# Editing a nanobody against a Listeria phosphotyrosine protein phosphatase domain

The starting design was a nanobody modelled against a phosphotyrosine protein phosphatase I domain-containing protein from Listeria. All structures and binding effects were computed rather than measured.

Target sequence: MNILLICTGNTCRSPMAEGILRKARPDVFVRSRGLSAKEGAPLSAEAERILRDEGLLFSHEAHQLRQEDLAWADKIFVMTAAQLALLRSIFPVEEKKFALISLEGKDIFDPFSGGEVEYRLAFDALRTAIYERFL

Starting nanobody: QVQLQESGGGLVQPGGSLRLSCAASGSISSLIFMGWYRQPPGKQREWVATIFSNGFIEYADSVKGRFAISRDNAKNTVYLQMNDLKPEDTAVYYCNAAGDSEQSWGQGTQVTVSS

Predicted structure:
């Protein structure tokens, strides 16, 4: 099963989610991408620190979402309702592949411009959402 | 909140051109994308074009090569240049803008392509 995870920049939420999911489900193939990524950008320092401390760190660079990623994916998970609505509008053929990562339908807020507390809250929300969905 | 003001709609003959504008105001620093949708008569609203904060642009297949989206960051305004207009481009055109957690819509501007 091929899982695609999408956030805005691909340096915070989606790589943290990728690290969590790779550990929780080593039997699936996981990619993460950004809606508005700076190609090649490294993990944010806070995301890297959390992934390292949790034993989830992996080699990652930011990549912009492309149509070949959508074709590769069996299921596509996004962080917010706004992202979901945009992607379903832009890519109507893949509409049924898209869902919020949260089964409760809650947004995973962008920790950008926040500190360690905001990043920890985002990480914990992602871990809860991924565990509920995949375990 | 973000407020959006569209302008530039009107009546044009087939083959003609129009330029739509969408000025954004309010809490615009968190916007990730702005774009255009349209609602043809009797049909559901459909996506036309999007410009992302990193400058990446996507178009619907039906408008590629004829429409061009652009942005003036100094004016917080997004434009849709529509060339080689066809009767099937007739619709109410809506500006859309979104941040991470919310979306805003304009009131719409009518474009009519008719001989």
């Amino acid at each position: 099963m091929n899982i695609l995870l999408i956030c805005t920049g691909n340096t915070c939420r989606s790589p943290m989610a990728e690290g969590i999911l790779r550990k929780a489900r080593p039997d699936v193939f996981v990619r993460s991408r950004g809606l508005s990524a700076k190609e090649g950008a490294p993990l944010s320092a806070e995301a890297e620190r959390i992934l390292r401390d949790e034993g989830l760190l992996f080699s990652h660079e930011a990549h912009q979402l492309r149509q070949e990623d959508l074709a590769w994916a069996d299921k596509i998970f996004v962080m917010t309702a706004a992202q979901l609505a945009l992607l379903r509008s832009i890519f109507p053929v893949e509409e049924k592949k898209f869902a919020l990562i949260s089964l409760e339908g809650k947004d995973i807020f962008d920790p950008f411009s926040g500190g360690e507390v905001e990043y920890r809250l985002a990480f914990d929300a992602l871990r809860t959402a991924i565990y509920e969905r995949f375990l | 909140q973000v407020q959006l003001q569209e302008s530039g709609g009107g009546l044009v003959q087939p083959g003609g051109s129009l330029r739509l504008s969408c000025a954004a105001s309010g809490s615009i620093s968190s916007l990730i994308f702005m774009g255009w949708y349209r609602q043809p008569p009797g049909k559901q609203r459909e996506w036309v074009a999007t410009i992302f904060s990193n400058g990446f642009i996507e178009y619907a297949d039906s408008v590629k090569g004829r429409f061009a989206i652009s942005r003036d960051n100094a004016k917080n305004t997004v434009y849709l240049q529509m060339n080689d207009l066809k009767p099937e481009d007739t619709a109410v055109y809506y500006c859309n803008a979104a941040g991470d957690s919310e979306q805003s819509w304009g009131q719409g501007t009518q474009v009519t392509v008719s001989s």

Residues are numbered sequentially along each chain, not by an antibody scheme. The binder's Phe33, Tyr37, Trp47 and Phe52 covered a target helix bearing Leu86, Ser89 and Ile90. In CDR2, Ser53 and Asn54 hydrogen-bonded to the target loop around Ser36, while Asp100 in CDR3 paired with target Arg13. Each trial edited the best design so far, called the template.

## Trial 1. Positions 101 and 103

Serine 101 and glutamine 103, which both grazed target Ala82, were changed to tyrosine. Introducing these edits greatly decreased predicted affinity. No reliable pose emerged, so any crowding by the rings remained conjecture.

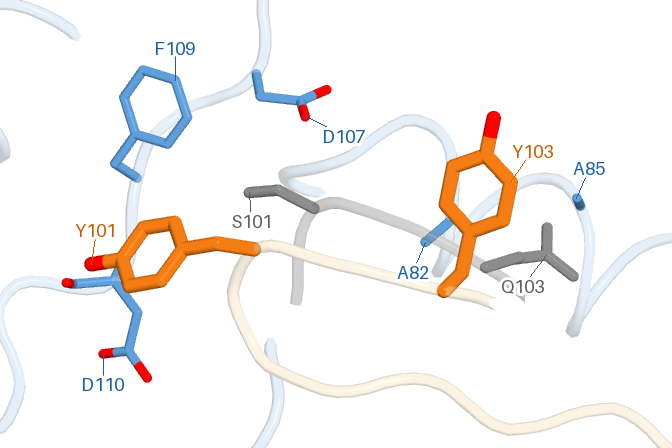
Tyrosines 101 and 103 overlaid on the earlier pose near Ala82 and Asp107, with old side chains gray, new ones orange and target residues blue. The close-ups each come from a single predicted structure, whose polar contacts are dashed; a bond that most other predictions lack is treated as absent in the text.

## Trial 2. Positions 52 and 102

Phenylalanine 52, resting on target Leu35 and Leu86, was changed to tyrosine, and glutamate 102, at the edge of target Ala82, to arginine. In this variant, predicted recognition was much poorer. The complex could not be modelled confidently, leaving the cause unresolved.

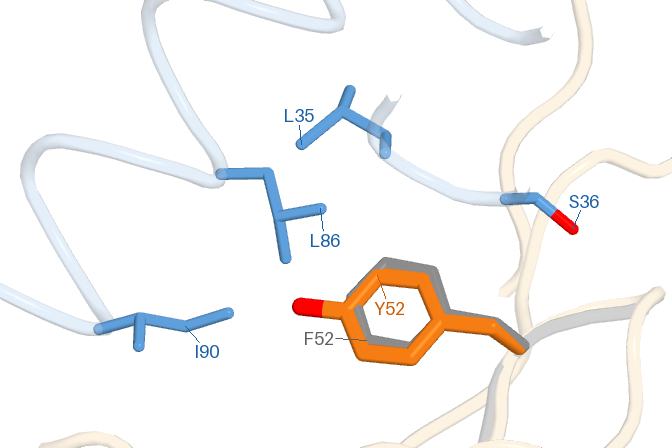
Phenylalanine 52 to tyrosine, overlaid on the earlier pose near target Leu35 and Leu86.

## Trial 3. Position 99

Glycine 99, which skimmed target Ala82, was changed to aspartate. Against the template, predicted binding was essentially unchanged. Aspartate made the same marginal contact, suggesting that its charge lay outside the interface. The edit was not kept.

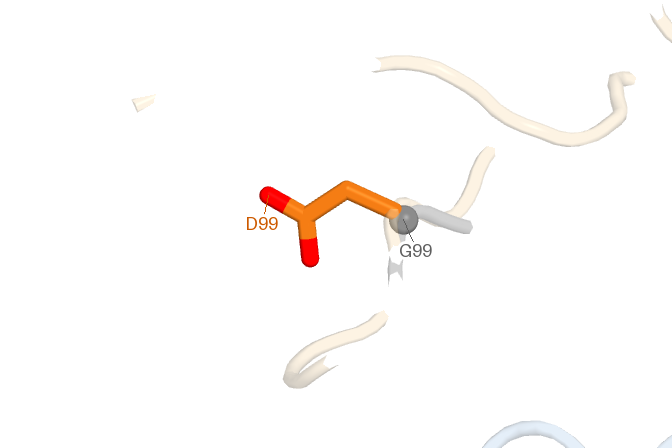
Glycine 99 to aspartate, with no target residue close enough to draw.

## Trial 4. Position 58

Glutamate 58, which had no stable target contact, was changed to leucine. Introducing leucine greatly increased predicted affinity, and the variant became the template. Leu58 packed against target Ile90, probably extending the hydrophobic interface where a carboxylate had been poorly suited.

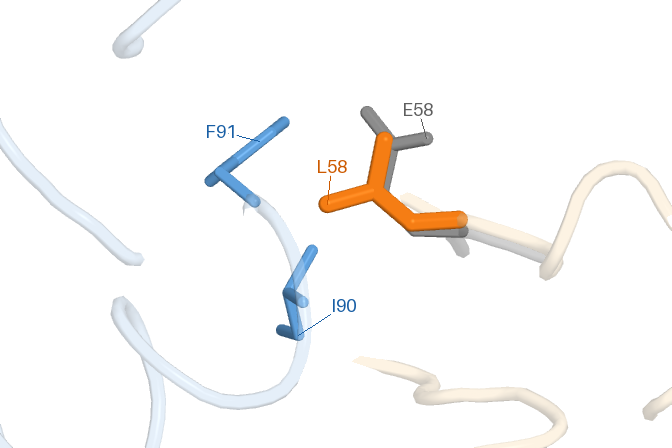
Glutamate 58 to leucine, beside target Ile90 and Phe91.

## Trial 5. Positions 99 and 100

Glycine 99, near target Ala82, was changed to valine, and aspartate 100 to leucine. Asp100 had formed the Arg13 salt bridge and a backbone hydrogen bond to target Thr80. In this variant, predicted recognition was much poorer. Val99 had no lasting contact, Leu100 made neither interaction, and binder Asn54 lost its bond to target Gln64. The missing charge pair was a plausible contributor.

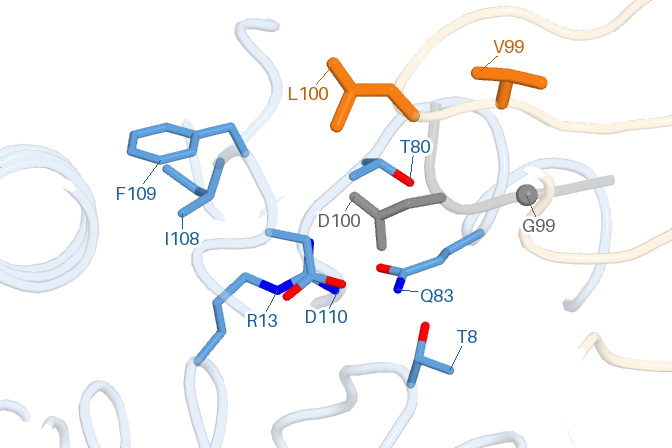
Glycine 99 to valine and aspartate 100 to leucine, near target Arg13, Thr80 and Asp110.

## Trial 6. Positions 53 and 101

Serine 53, hydrogen-bonded to target Ser36, and serine 101, lightly touching target Ala82, Asp107 and Phe109, were both changed to leucine. The pair was predicted to make a poorer binder than the template. Leu53 lost the hydrogen bond and Leu101 lay against Asp107. Either hydrophobic side chain may have suited its polar neighbour badly.

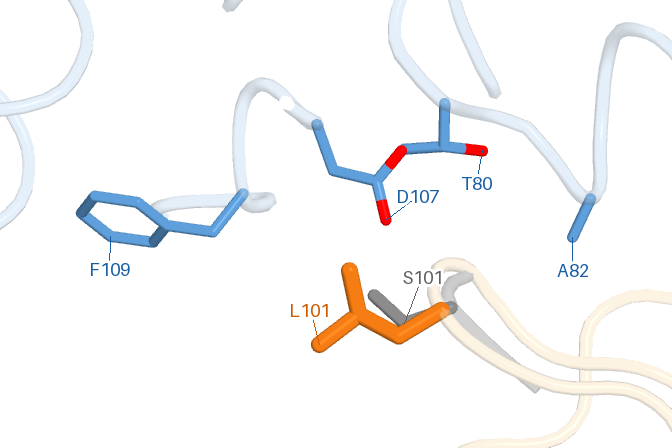
Serine 101 to leucine, near target Ala82, Asp107 and Phe109.

## Trial 7. Positions 58 and 100

Leucine 58, on target Ile90, was changed to tyrosine, and the salt-bridging aspartate 100 to serine. Introducing both decreased predicted affinity. Tyr58 reached target Ile90 and Phe91, but Ser100 only brushed target Thr80. The added packing apparently did not compensate for the lost Arg13 pairing.

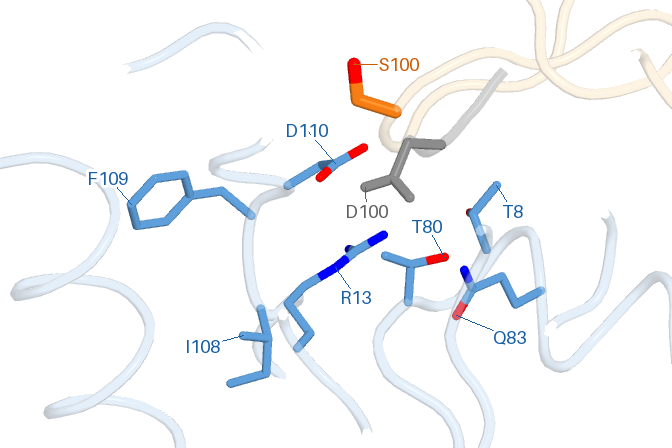
Aspartate 100 to serine, near target Arg13, Thr80 and Asp110.

## Trial 8. Position 32

Isoleucine 32, which packed against target Thr8 from CDR1, was changed to serine. In this variant, predicted recognition was poorer. Despite small packing gains elsewhere, Ser32 scarcely reached Thr8, suggesting that it was too short to fill the space.

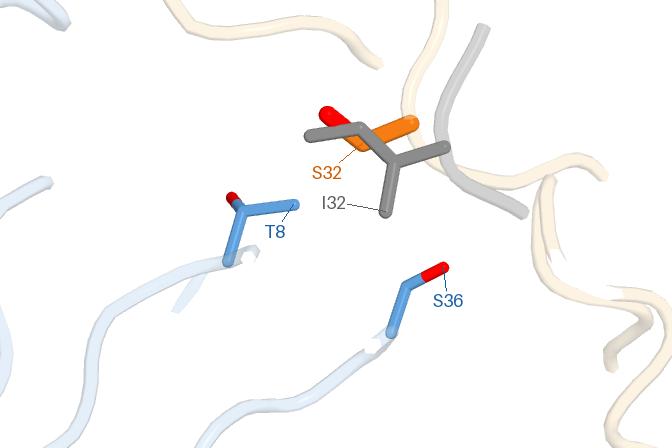
Isoleucine 32 to serine, beside target Thr8 and Ser36.

## Trial 9. Position 54

Asparagine 54, hydrogen-bonded to target Ser36, Gln64 and the Ala37 backbone, was changed to glutamine. Against the template, this was predicted to give a far poorer binder. Gln54 retained the Ser36 contacts but lost the other bonds. Its extra methylene probably carried the amide out of register with those partners.

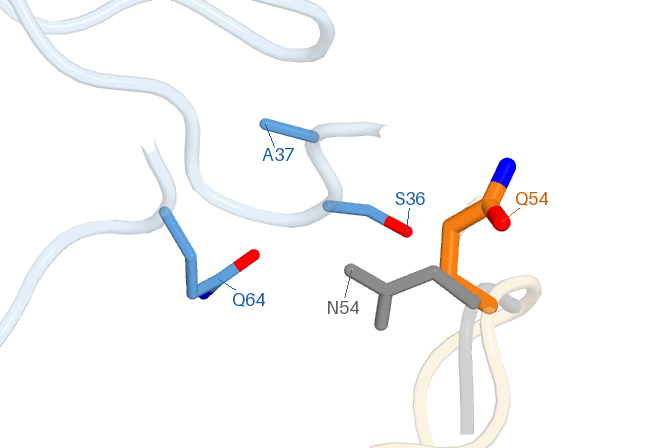
Asparagine 54 to glutamine, beside target Ser36, Ala37 and Gln64.

## Trial 10. Positions 58 and 103

Leucine 58, on target Ile90, was returned to glutamate, and glutamine 103, bordering target Ala82 and Ala85, was changed to isoleucine. Introducing the pair greatly decreased predicted affinity. Ile103 packed on Ala82, while Glu58 lay against Ile90. A charge on that hydrophobic surface was a likely cost, consistent with trial 4.

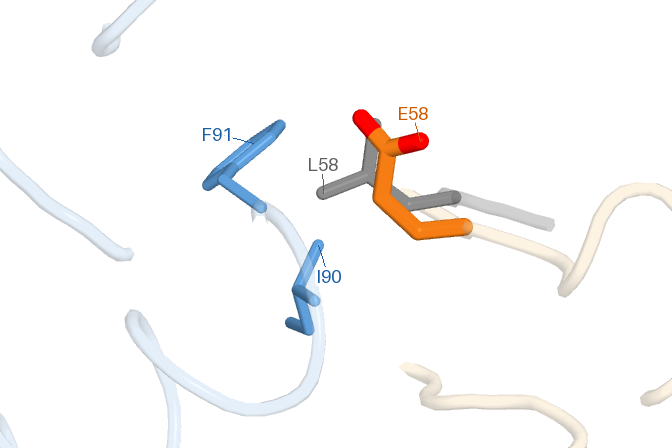
Leucine 58 to glutamate, beside target Ile90 and Phe91.

## Trial 11. Position 100

Aspartate 100, paired with target Arg13 but also near the like-charged target Asp110, was changed to asparagine. In this variant, predicted recognition was much poorer. Asn100 rested against Asp110, without the salt bridge or the bond to target Thr80. Because the two residues are similar in shape, the negative charge appeared to be worth more than any repulsion it caused.

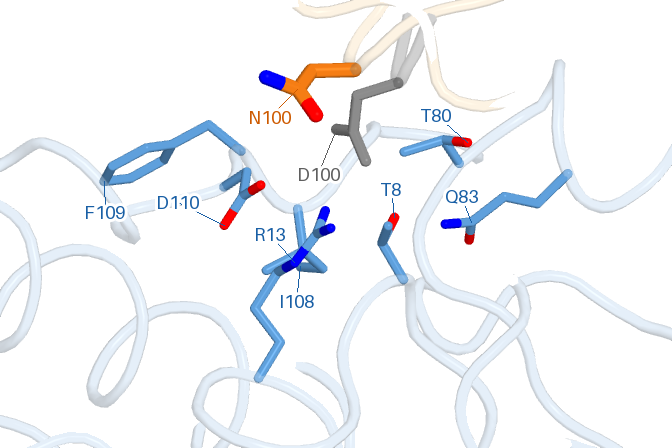
Aspartate 100 to asparagine, near target Arg13, Thr80 and Asp110.

## Trial 12. Positions 33 and 56

Phenylalanine 33, on target Leu86, was changed to isoleucine, and phenylalanine 56, on target Gln64, to tyrosine. The pair was predicted to make a better binder and was carried forward. Ile33 contacted target Leu35 as well as Leu86, and Tyr56 extended to target Arg66, a polar neighbour that may have suited its hydroxyl. Elsewhere, binder Thr50 gained the Ile90 packing that Leu58 lost, and Asp100 bonded to target Gln83. Neither edit could be credited alone.

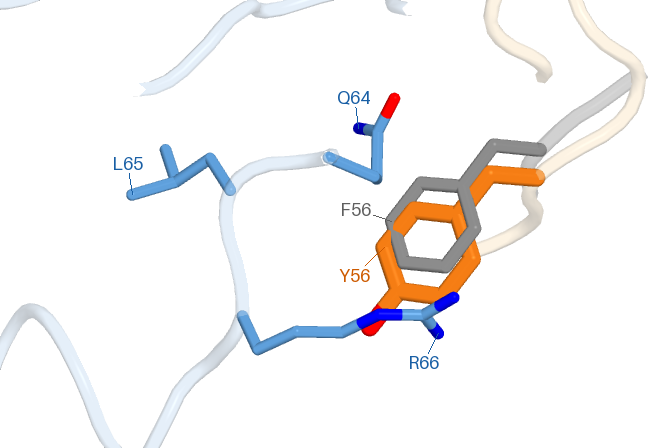
Phenylalanine 56 to tyrosine, beside target Gln64 and Arg66.

## Trial 13. Positions 33 and 101

Isoleucine 33, on target Leu35 and Leu86, was changed to serine, and serine 101, loosely adjoining target Ala82, Asp107 and Phe109, to threonine. Introducing both increased predicted affinity, and the variant became the template. Neither new residue made much contact, so their own interactions did not explain the gain. A slight resettling may have helped: binder Ile32 reached Leu35, and Asn54 regained a backbone bond to target Ser36 lost in trial 12.

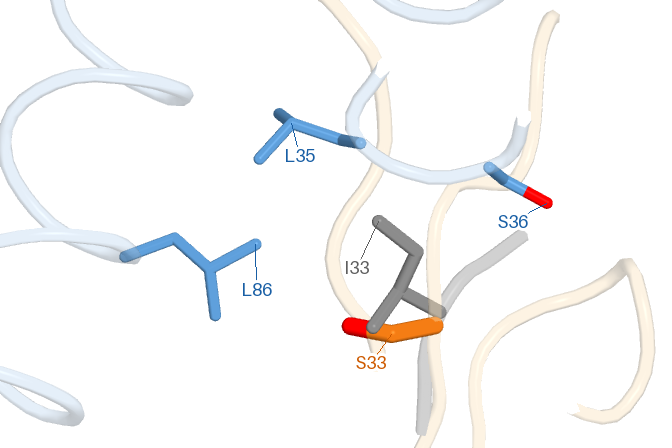
Isoleucine 33 to serine, near target Leu35 and Leu86.

## Trial 14. Positions 52 and 56

Phenylalanine 52, on target Leu35, was changed to isoleucine, and tyrosine 56, on target Gln64 and Arg66, to glutamine. In this variant, predicted recognition was poorer. Ile52 shifted to target Ser36, and Gln56 hydrogen-bonded to Gln64 but left Arg66. Binder Ile32 and Tyr37 also lost interactions, suggesting that one or both rings had helped seat the wider interface.

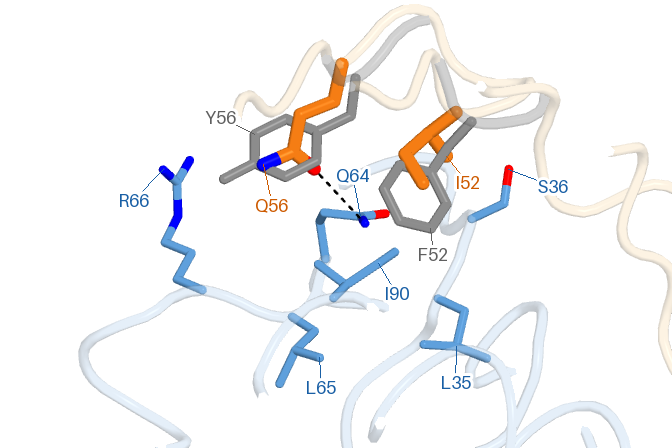
Phenylalanine 52 to isoleucine and tyrosine 56 to glutamine, near target Leu35, Ser36, Gln64 and Arg66.

## Trial 15. Position 53

Serine 53, with side-chain and backbone hydrogen bonds to target Ser36, was changed to glycine. Against the template, predicted binding was about the same. The backbone bond survived, so the hydroxyl seemed dispensable. The template kept serine.

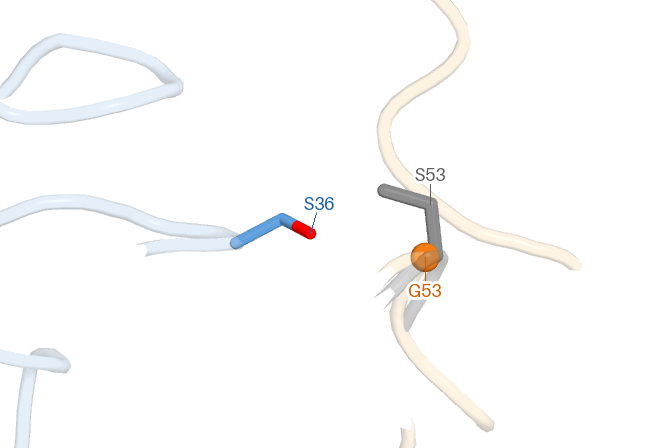
Serine 53 to glycine, beside target Ser36.

## Trial 16. Positions 50 and 54

Threonine 50, on target Ile90, was changed to methionine, and asparagine 54, bonded to target Ser36, Ala37 and Gln64, to tryptophan. Introducing these edits decreased predicted affinity. Met50 added target Leu86 and Trp54 added target Lys38, but the bonds to Ala37 and Gln64 disappeared. Extra bulk apparently could not replace them.

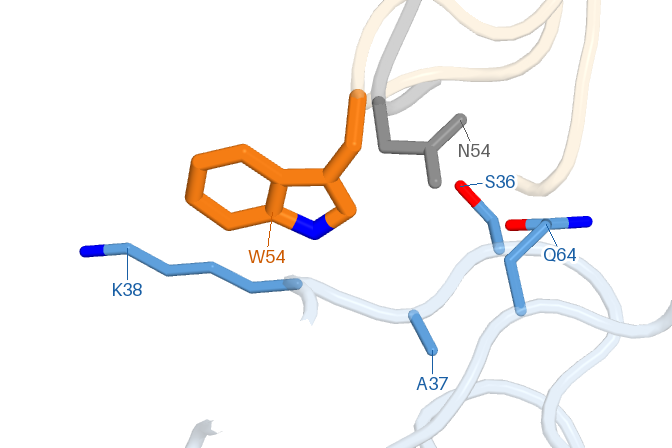
Asparagine 54 to tryptophan, near target Ser36, Ala37, Lys38 and Gln64.

## Trial 17. Position 99

Glycine 99, still only skirting target Ala82, was changed to serine. In this variant, predicted recognition was intact. Like aspartate earlier, serine gained no contact, again suggesting a peripheral position. The edit was not adopted.

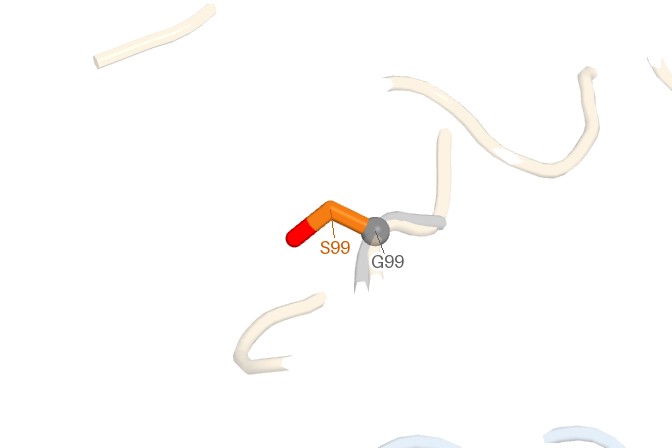
Glycine 99 to serine, with no target residue near enough to show.

## Trial 18. Positions 32 and 98

Isoleucine 32, on target Thr8 and Leu35, was changed to aspartate, and alanine 98, on target Leu86, to valine. The pair was predicted to leave binding about unchanged, and the template stood. Val98 stayed on Leu86. Asp32 left Leu35 but, unlike serine earlier, both packed against and hydrogen-bonded to Thr8, which may have offset the loss.

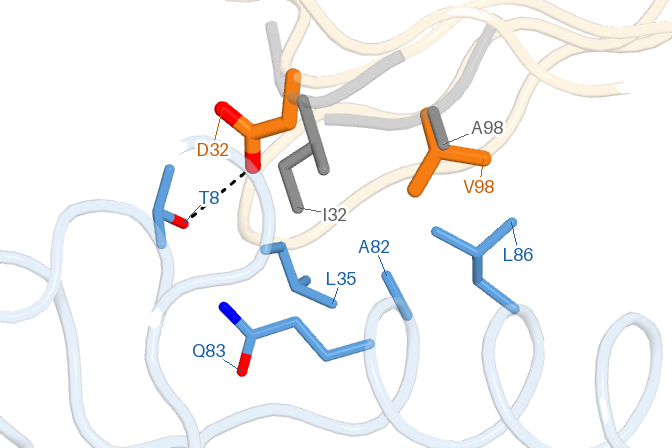
Isoleucine 32 to aspartate and alanine 98 to valine, near target Thr8, Leu35 and Leu86.

## Final design and what the target favored

The best design came from trial 13. It carried phenylalanine 33 to serine, phenylalanine 56 to tyrosine, glutamate 58 to leucine and serine 101 to threonine. It was predicted to bind far better than the start, with a confidently modelled interface.

Final sequence: QVQLQESGGGLVQPGGSLRLSCAASGSISSLISMGWYRQPPGKQREWVATIFSNGYILYADSVKGRFAISRDNAKNTVYLQMNDLKPEDTAVYYCNAAGDTEQSWGQGTQVTVSS

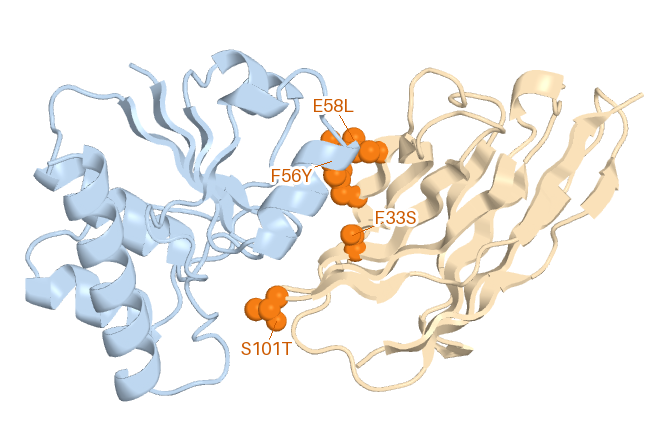
The final complex, with the target pale blue, the binder pale orange and side chains that differ from the start as orange spheres.

The predictions favored two polar anchors on the binder: a negatively charged Asp100 facing target Arg13, and a short amide at Asn54 bridging target Ala37 and Gln64. Every variant that replaced either was predicted to bind less well, even with the closest chemical substitute.

Around these anchors, they favored hydrophobic leucine over glutamate at binder position 58, beside target Ile90 and Phe91, and a side chain at 32 long enough to engage target Thr8. Paired edits gave more tentative support for aromatic residues at 52 and 56, against target Leu35 and the Gln64 and Arg66 surface, and for small residues at 33 and 101. Framework Tyr37 and Trp47 contacted the target helix but were never varied.

Position 99 tolerated aspartate or serine, and position 53 tolerated glycine. The predictions argued against neutralizing position 100, lengthening 54 or restoring the charge at 58, and, less certainly, against bulky residues at 53, 101 and 103.